The target is a DUF1851 domain-containing protein from Gammaproteobacteria.

Target sequence: MKNIIVLLLALNSGLSQGAENIYRLIEPQSSAAIGCWINDYQHYEKIVGYSNLGHIFLFNPSNNDYAVFYPFRGAAKSYGAFSSIKEFEESVLLDPGFLEYVLKPEQVQNIRNQLGALEGDDIYIPQPYPFLGGDQSVNSFTKGELWIMLDIVSQLREDCV

Starting minibinder sequence: SKEEKLKELKSLLKFLENNGISAFMKFFAEDGLAGKFSLEDFDKIAKSYIRKIKKIIKRTRKQ

Predicted starting complex, target first:
């Protein structure tokens, strides 16, 4: 009733769909989830995030080194040491070259337009996986749980015992 | 879940059984390696993955 001051017209209107989400940082958890590849990357004890396309962000607490592991290639690349996950994010994940060639925000947006937003631990998964002949076209993606994809891919590309 | 894992594995199996040779010809062509392999090599690679997927399905059902 006395809301004349309600002229504060909340400028919240832009919150319904904000900036594109192309990766997620998570509370660190065991890198054992990458499967038998842990034998090649044993110093990266933690997973600290992942991309919407299934790149896994690895962290070595002993020397603060961060790496990006791509399950469909079975390989990781070290990006060096950073003082915090925030510095890794700003220096690597938001680097224009890394965005263009790895995280691929335009491709992710096109996939999202067809499949909808991700929920829970879901990512966009090329069907079939690239190493099984998948072409990674926008129409070839589905949603699926990251951890299930990691479990399957690790068994297909490496013999985990 | 077990059901989600089996669904994905069966989808991959179906794809390879229907498309195996052509899929791997395309994959290696994109890496510039297609000329290093024969059609028999691609068939062998596809059959190897089919065997692996069937084995994983069998193990998953027993969990």
């Amino acid at each position: 009733m006395k809301n004349i001051i309600v002229l504060l017209l909340a400028l919240n209107s832009g919150l319904s769909q904000g900036a594109e989400n192309i990766y997620r940082l998570i509370e660190p958890q065991s890198s054992a989830a990458i499967g038998c590849w842990i034998n090649d990357y044993q110093h990266y004890e933690k997973i600290v995030g992942y991309s919407n396309l299934g790149h896994i962000f690895l962290f070595n607490p002993s020397n603060n080194d961060y790496a990006v592991f791509y399950p469909f290639r079975g390989a990781a690349k070290s990006y060096g040491a950073f003082s915090s996950i925030k510095e890794f994010e700003e220096s690597v994940l938001l680097d224009p070259g890394f965005l263009e060639y790895v995280l691929k925000p335009e491709q992710v947006q096109n996939i999202r337009n067809q499949l909808g937003a991700l929920e829970g631990d879901d990512i966009y998964i090329p069907q079939p996986y690239p190493f099984l002949g998948g072409d990674q076209s926008v129409n070839s993606f589905t949603k699926g749980e990251l951890w299930i994809m990691l479990d399957i891919v690790s068994q297909l590309r490496e013999d985990c015992v | 879940s077990k059901e989600e894992k089996l669904k994905e594995l069966k989808s991959l199996l179906k794809f390879l059984e229907n498309n195996g040779i052509s899929a791997f010809m395309k994959f290696f062509a994109e890496d510039g390696l297609a000329g290093k392999f024969s059609l028999e090599d691609f068939d062998k690679i596809a059959k190897s993955y089919i065997r692996k997927i069937k084995k994983i399905i069998k193990r998953t059902r027993k969990q």

All structures and effects on binding described here are computed predictions, not measurements.

## Trial 1: E4A/L9K

What does E4A/L9K do to the binder's predicted affinity for the target?

Result: It reduces it sharply. In the binder's first helix, E4 lies against target I148, near the like-charged E145, while L9 rests on target I152. With both changed, the model cannot place the binder reliably. Pressing a charged lysine against isoleucine is a plausible cause, but the two changes are not tested separately. The starting design remains the template, the best design so far.

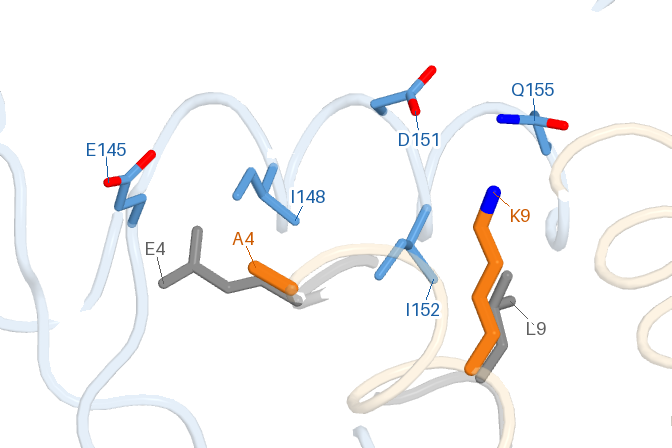
E4A/L9K near target E145, I148 and I152, with old side chains in gray, new ones in orange and target residues in blue. Throughout, dashed lines are the polar contacts of just the one model drawn; the discussion ignores those that don't recur across predictions.

## Trial 2: E4R/E8Q

Is E4R/E8Q deleterious to binding?

Result: No, it is predicted to be roughly neutral. Binder R4 trades the contact with target I148 and the nearby charge of E145 for a salt bridge to D122. One turn along the helix, Q8 still touches target I152 but loses the hydrogen bonds E8 makes to Q127 and Y129. The effects may cancel, or each may be small. The template is unchanged.

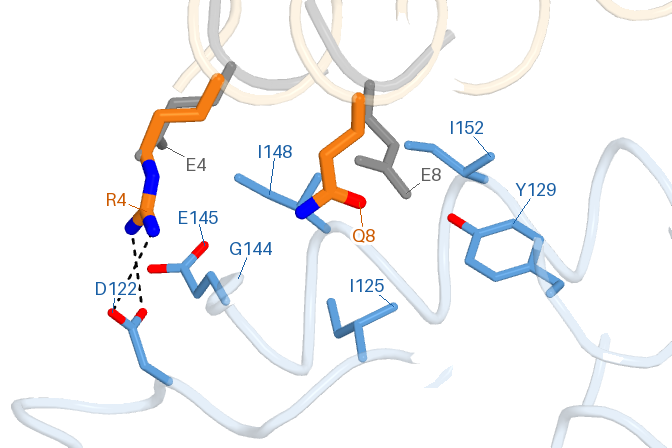
E4R/E8Q with target D122, Y129, E145, I148 and I152.

## Trial 3: E4I

Does the E4I variant gain or lose affinity?

Result: Neither; predicted affinity is about the same. Isoleucine keeps the contact with target I148 and removes the negative charge beside E145, while binder E8 loses its hydrogen bond to target Y129. Relieving the apparent repulsion brings no net benefit, so the template keeps E4.

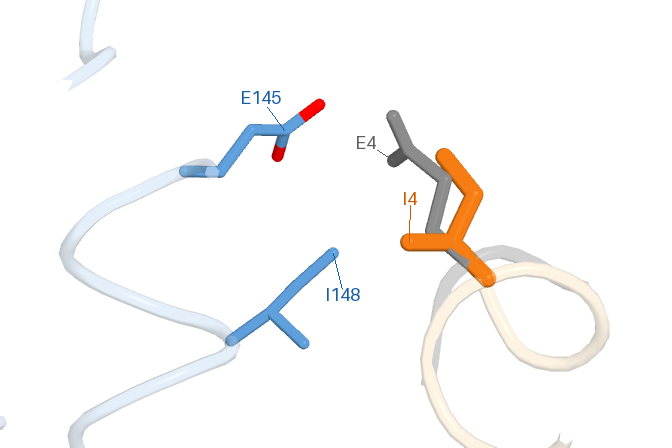
E4I beside target E145 and I148.

## Trial 4: E8D/D31E

Does E8D/D31E strengthen, weaken or preserve binding?

Result: It strengthens it, by this estimate. The shorter binder D8 gives up the hydrogen bonds to target Q127 and Y129 and only grazes I148 and I152. Binder position 31, farther along the first helix, has no lasting contact with the target as either residue. The contacts do not explain the gain, and neither change can take the credit alone. Both enter the template.

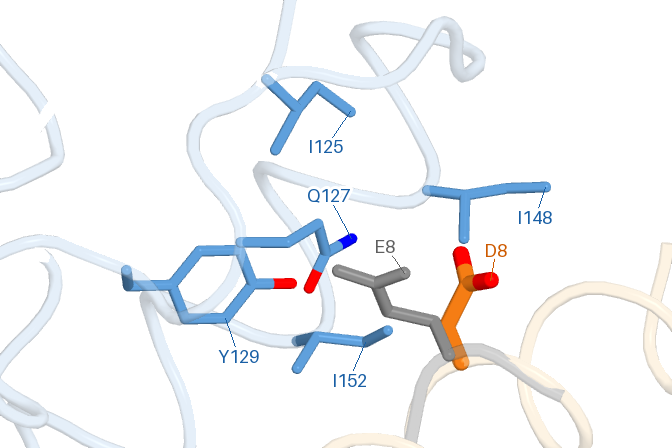
E8D among target Q127, Y129, I148 and I152.

## Trial 5: L12Q

Would L12Q tighten or loosen the binder's grip?

Result: Loosen it, according to the prediction. Binder L12 sits against P128, Y129 and L132 in a target loop. Glutamine keeps those neighbors and adds hydrogen bonds to target Q127 and the Y129 backbone. A polar amide must shed water to enter such a hydrophobic spot, and the new bonds probably fail to repay that cost. The template keeps L12.

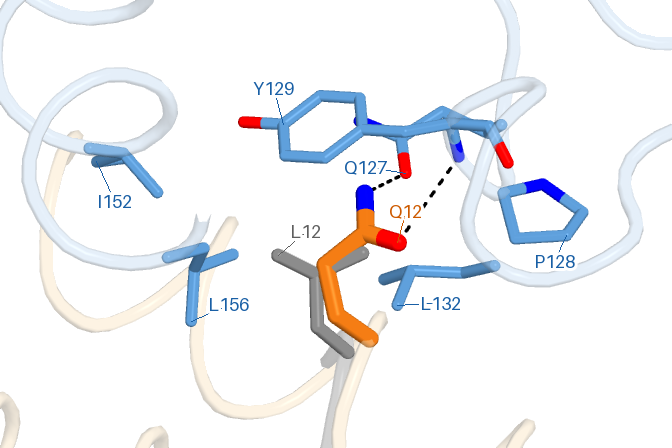
L12Q against target Q127, P128, Y129 and L132.

## Trial 6: F15M

What does F15M do to affinity?

Result: It lowers the predicted affinity. Binder F15, in the first helix, lies on target P128, and methionine touches both P128 and Q127. Aromatic rings often pair well with proline, but these contacts alone do not account for the loss. F15 stays in the template.

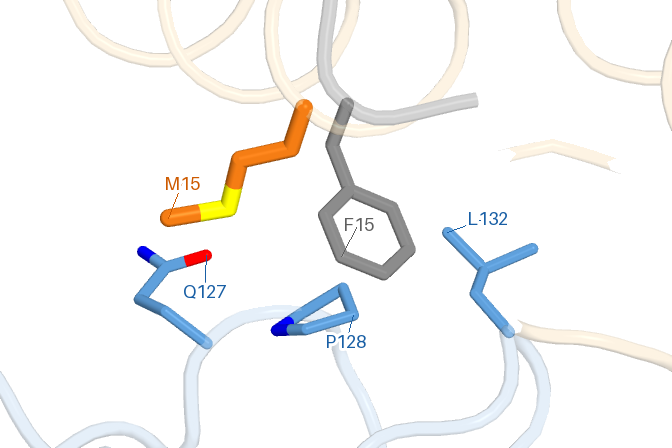
F15M next to target Q127 and P128.

## Trial 7: E30R

Is E30R harmful to binding?

Result: No, it is predicted to be advantageous. Binder E30, late in the first helix, has no stable contact with the target. Arginine hydrogen-bonds to the backbone of target G133 and G134 and lies against D135, while binder F27 picks up a contact with target P130. Glycines leave the backbone accessible, and a long, positive hydrogen-bond donor likely suits this acidic stretch of loop better than glutamate does. E30R joins the template.

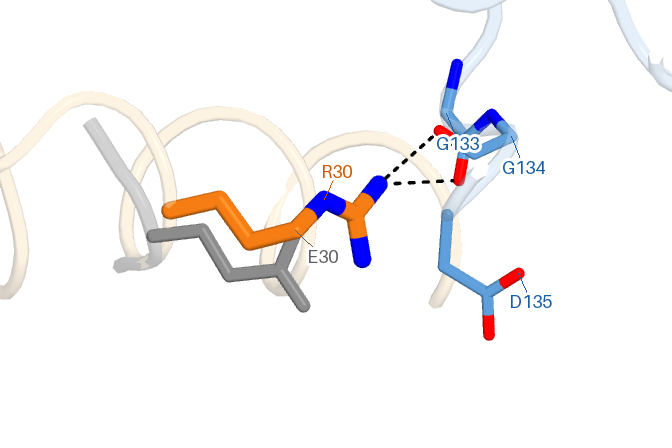
E30R with target G133, G134 and D135.

## Trial 8: S1V/D8W

Does the S1V/D8W variant gain or lose affinity?

Result: Neither; the computed affinity hardly moves. At the binder's N-terminus, V1 settles onto target I148, which serine only brushes. Binder W8 reaches much farther than aspartate, across target I125, Q127, T142, K143, G144 and I152. Covering more surface evidently need not improve a design, and neither change is kept.

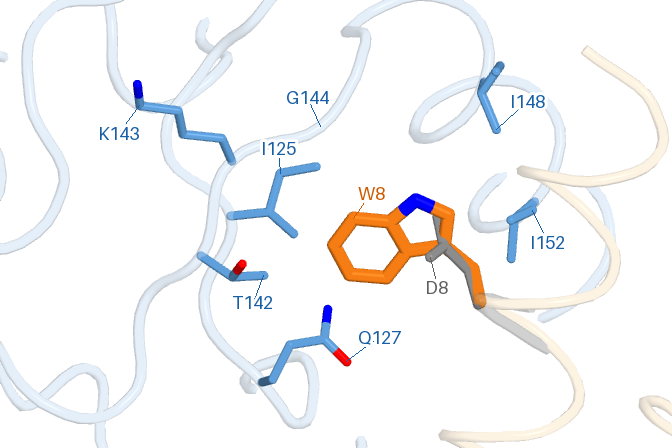
D8W among target I125, Q127, T142, K143, G144 and I152.

## Trial 9: F27L

Is F27L likely to strengthen, weaken or preserve binding?

Result: Strengthen it, by this estimate. Binder F27, about one turn before R30, contacts target P130 and F131. Leucine keeps F131 and exchanges P130 for G133. A smaller side chain that is still hydrophobic may fit more closely against this part of the loop. F27L is carried into the template.

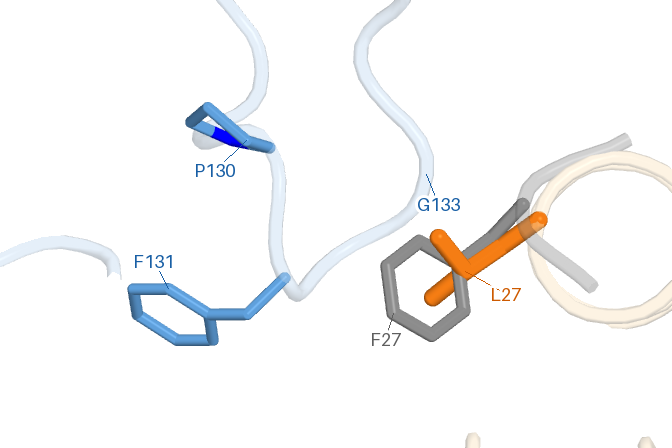
F27L beside target P130, F131 and G133.

## Trial 10: L12Q/I56L

Would L12Q/I56L tighten or loosen the grip?

Result: The model expects it to loosen. Binder Q12 again hydrogen-bonds to target Q127 and the Y129 backbone. In the binder's second helix, L56 keeps target Q155 but loses the contact I56 has with L156. Binder Y49 also leaves L156, and R59 loses its bond to Q155, although D8 and L16 gain contacts. Since L12Q is unfavorable by itself, the share due to I56L is unclear. The template stands.

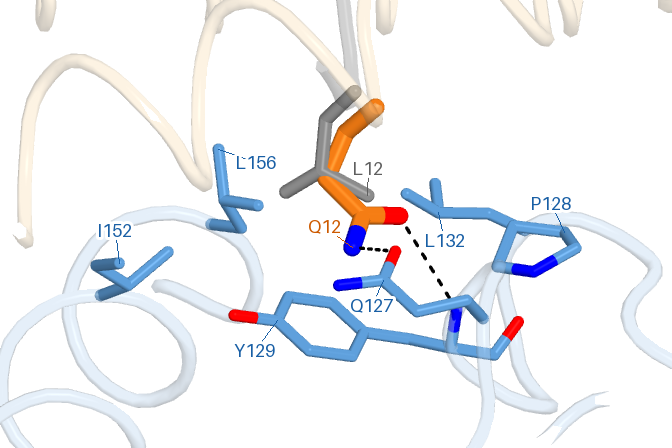
L12Q with target Q127, P128, Y129 and L132.

## Trial 11: F15Q

How does F15Q affect affinity?

Result: It leaves the predicted affinity about where it is. Binder Q15 stays on target P128 and adds a hydrogen bond to Q127. Binder L12 and L16 gain contact with target L132, and A23 with G133. The ring is therefore not essential, perhaps because these additions make up for it, as methionine's contacts do not. With no net gain, the template keeps F15.

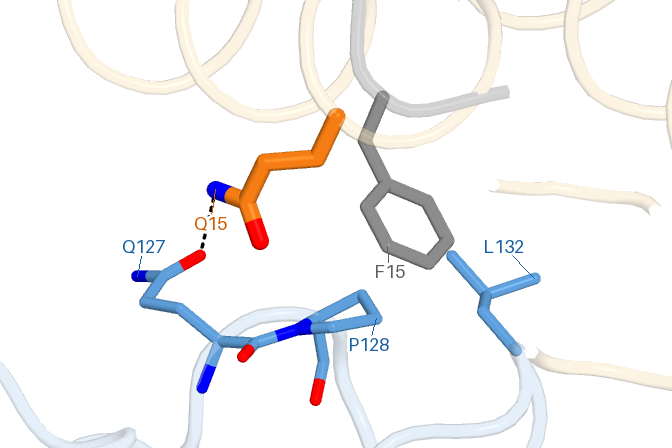
F15Q near target Q127, P128 and L132.

## Trial 12: S48M

Is S48M deleterious to binding?

Result: No, the prediction is neutral. Binder S48, in the second helix, has no consistent partner on the target, and the longer methionine only skims target E158. A hydrophobic side chain probably has little to gain beside a charged residue at the rim of the interface. The change is dropped.

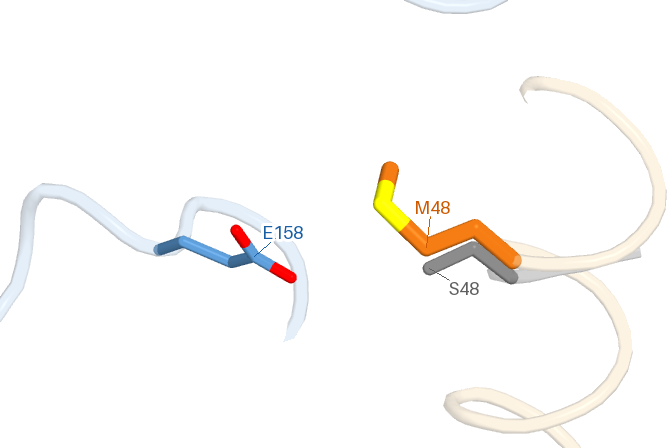
S48M near target E158.

## Trial 13: L12Q/F24Q

Does the L12Q/F24Q variant gain or lose affinity?

Result: It loses predicted affinity. Binder Q12 makes the same hydrogen bonds as before. In the same helix, F24 rests on target L132, whereas Q24 bonds to the backbone of F131 and L132. Binder L16 gains contact with target L132, and Y49 loses L156. Polar groups again seem a poor trade on this hydrophobic patch, though L12Q could explain the loss without F24Q. Neither is adopted.

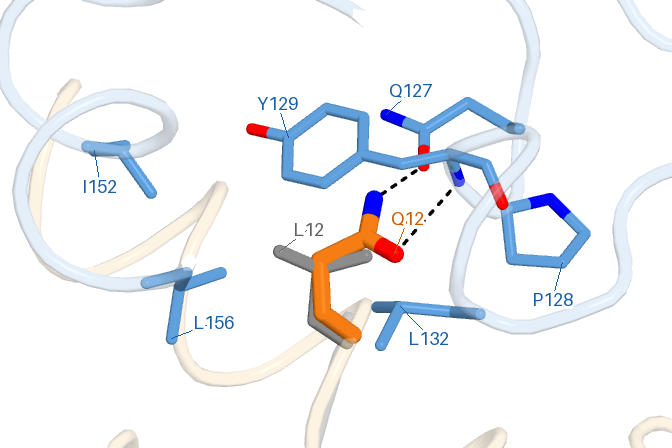
L12Q alongside target Q127, P128, Y129 and L132.

## Trial 14: R59K

Does R59K strengthen, weaken or preserve binding?

Result: It roughly preserves it, by this estimate. Near the end of the binder's second helix, R59 hydrogen-bonds to target Q155. Lysine holds no persistent contact, and binder K5 also slips off target I148. The lost bond appears to be worth little, as is common where water can readily take a partner's place. R59 stays in the template.

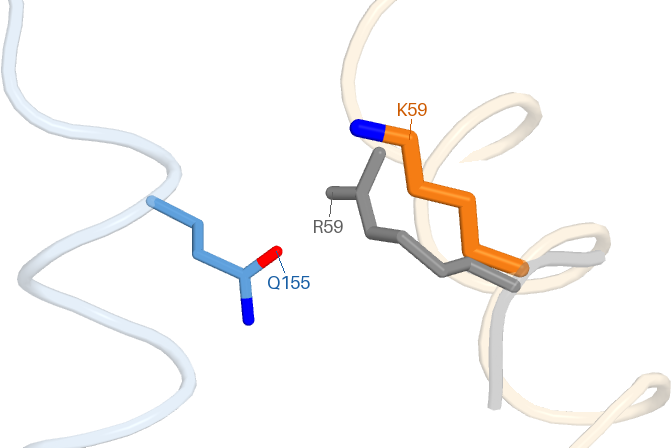
R59K beside target Q155.

## Trial 15: F15I/I56T

Would F15I/I56T tighten or loosen the grip?

Result: Loosen it greatly, in the model. Binder I15 touches target Q127 as well as P128, while the smaller, polar T56 keeps Q155 but loses L156. Binder Y49 also loses L156, K5 leaves I148, and R30 loses its bond to the G133 backbone. New contacts from binder L12 and A23 do not compensate. Poorer coverage of target L156 may contribute, as with I56L, but F15I could also be responsible. The template is retained.

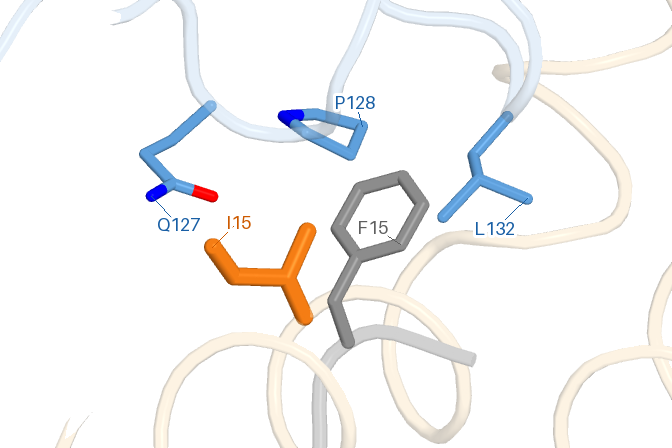
F15I with target Q127, P128 and L132.

## Trial 16: E4L

What does E4L do to affinity?

Result: Next to nothing, as computed. Like isoleucine, leucine at binder position 4 lies against target I148 and removes the like-charge pairing with E145. The matching outcomes suggest that this repulsion costs little. E4 remains in the template.

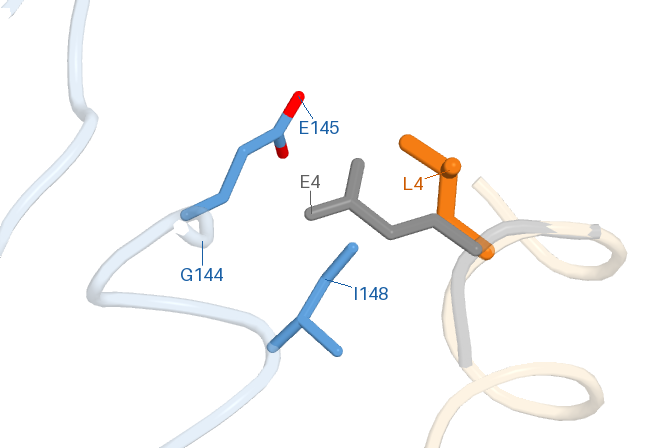
E4L near target G144, E145 and I148.

## Trial 17: R59E

Is R59E detrimental to binding?

Result: No, it is expected to be about neutral. Binder E59 reverses the charge and replaces the hydrogen bond to target Q155 with a glancing contact. Together with R59K, this suggests that neither the bond nor the positive charge matters much here. The template is left as it is.

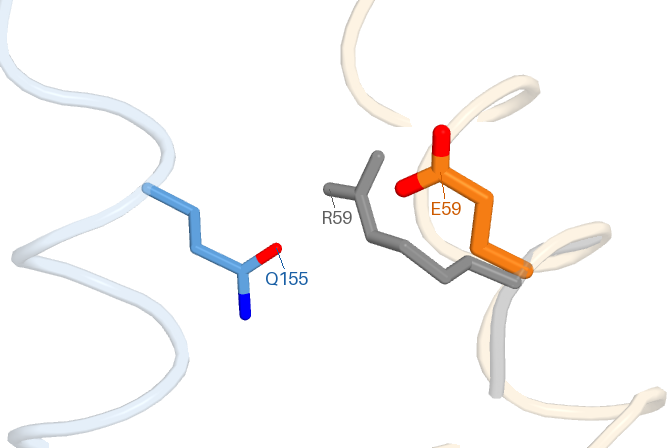
R59E next to target Q155.

## What this target wants

The best design comes from trial 9 and carries E8D/F27L/E30R/D31E. Its interface is modelled with confidence, and its predicted binding is far better than that of the starting design.

Final sequence: SKEEKLKDLKSLLKFLENNGISAFMKLFAREGLAGKFSLEDFDKIAKSYIRKIKKIIKRTRKQ

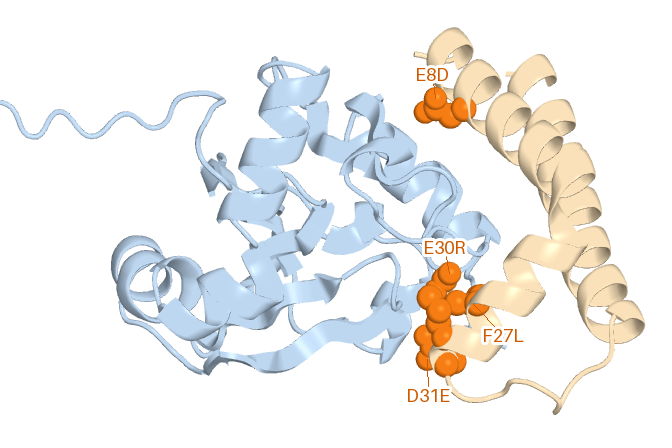
The final complex, with the target in pale blue, the binder in pale orange and the side chains that differ from the start as orange spheres.

The predictions favor hydrophobic coverage of two target surfaces. On the loop from P128 to L132, binder L12 and F15 meet P128, F24 meets L132, and L27 meets F131. On the helix from I148 to L156, binder L9 meets I152, while Y49, I53 and I56 gather around L156, with Y49 also reaching the loop. Binder K5 adds a salt bridge to target D151, and K52 a hydrogen bond to the L156 backbone. Of these residues, K5, Y49, K52 and I53 are never varied, so their value is inferred from contacts alone.

The clearest preferences in the binder are leucine over glutamine at 12, leucine over phenylalanine at 27, and arginine over glutamate at 30, where it reaches the backbone of target G133 and G134. D8 and E31 are favored as a pair. Position 15 is selective, accepting phenylalanine or glutamine but faring worse with methionine. Positions 4, 48 and 59 tolerate the single changes tried.

The predictions argue against placing a polar side chain on the hydrophobic patch at position 12, even when it adds hydrogen bonds. They also suggest caution with a charge at 9, a polar residue at 24, or a replacement for I56 that loses target L156, although each of these appears only alongside another change.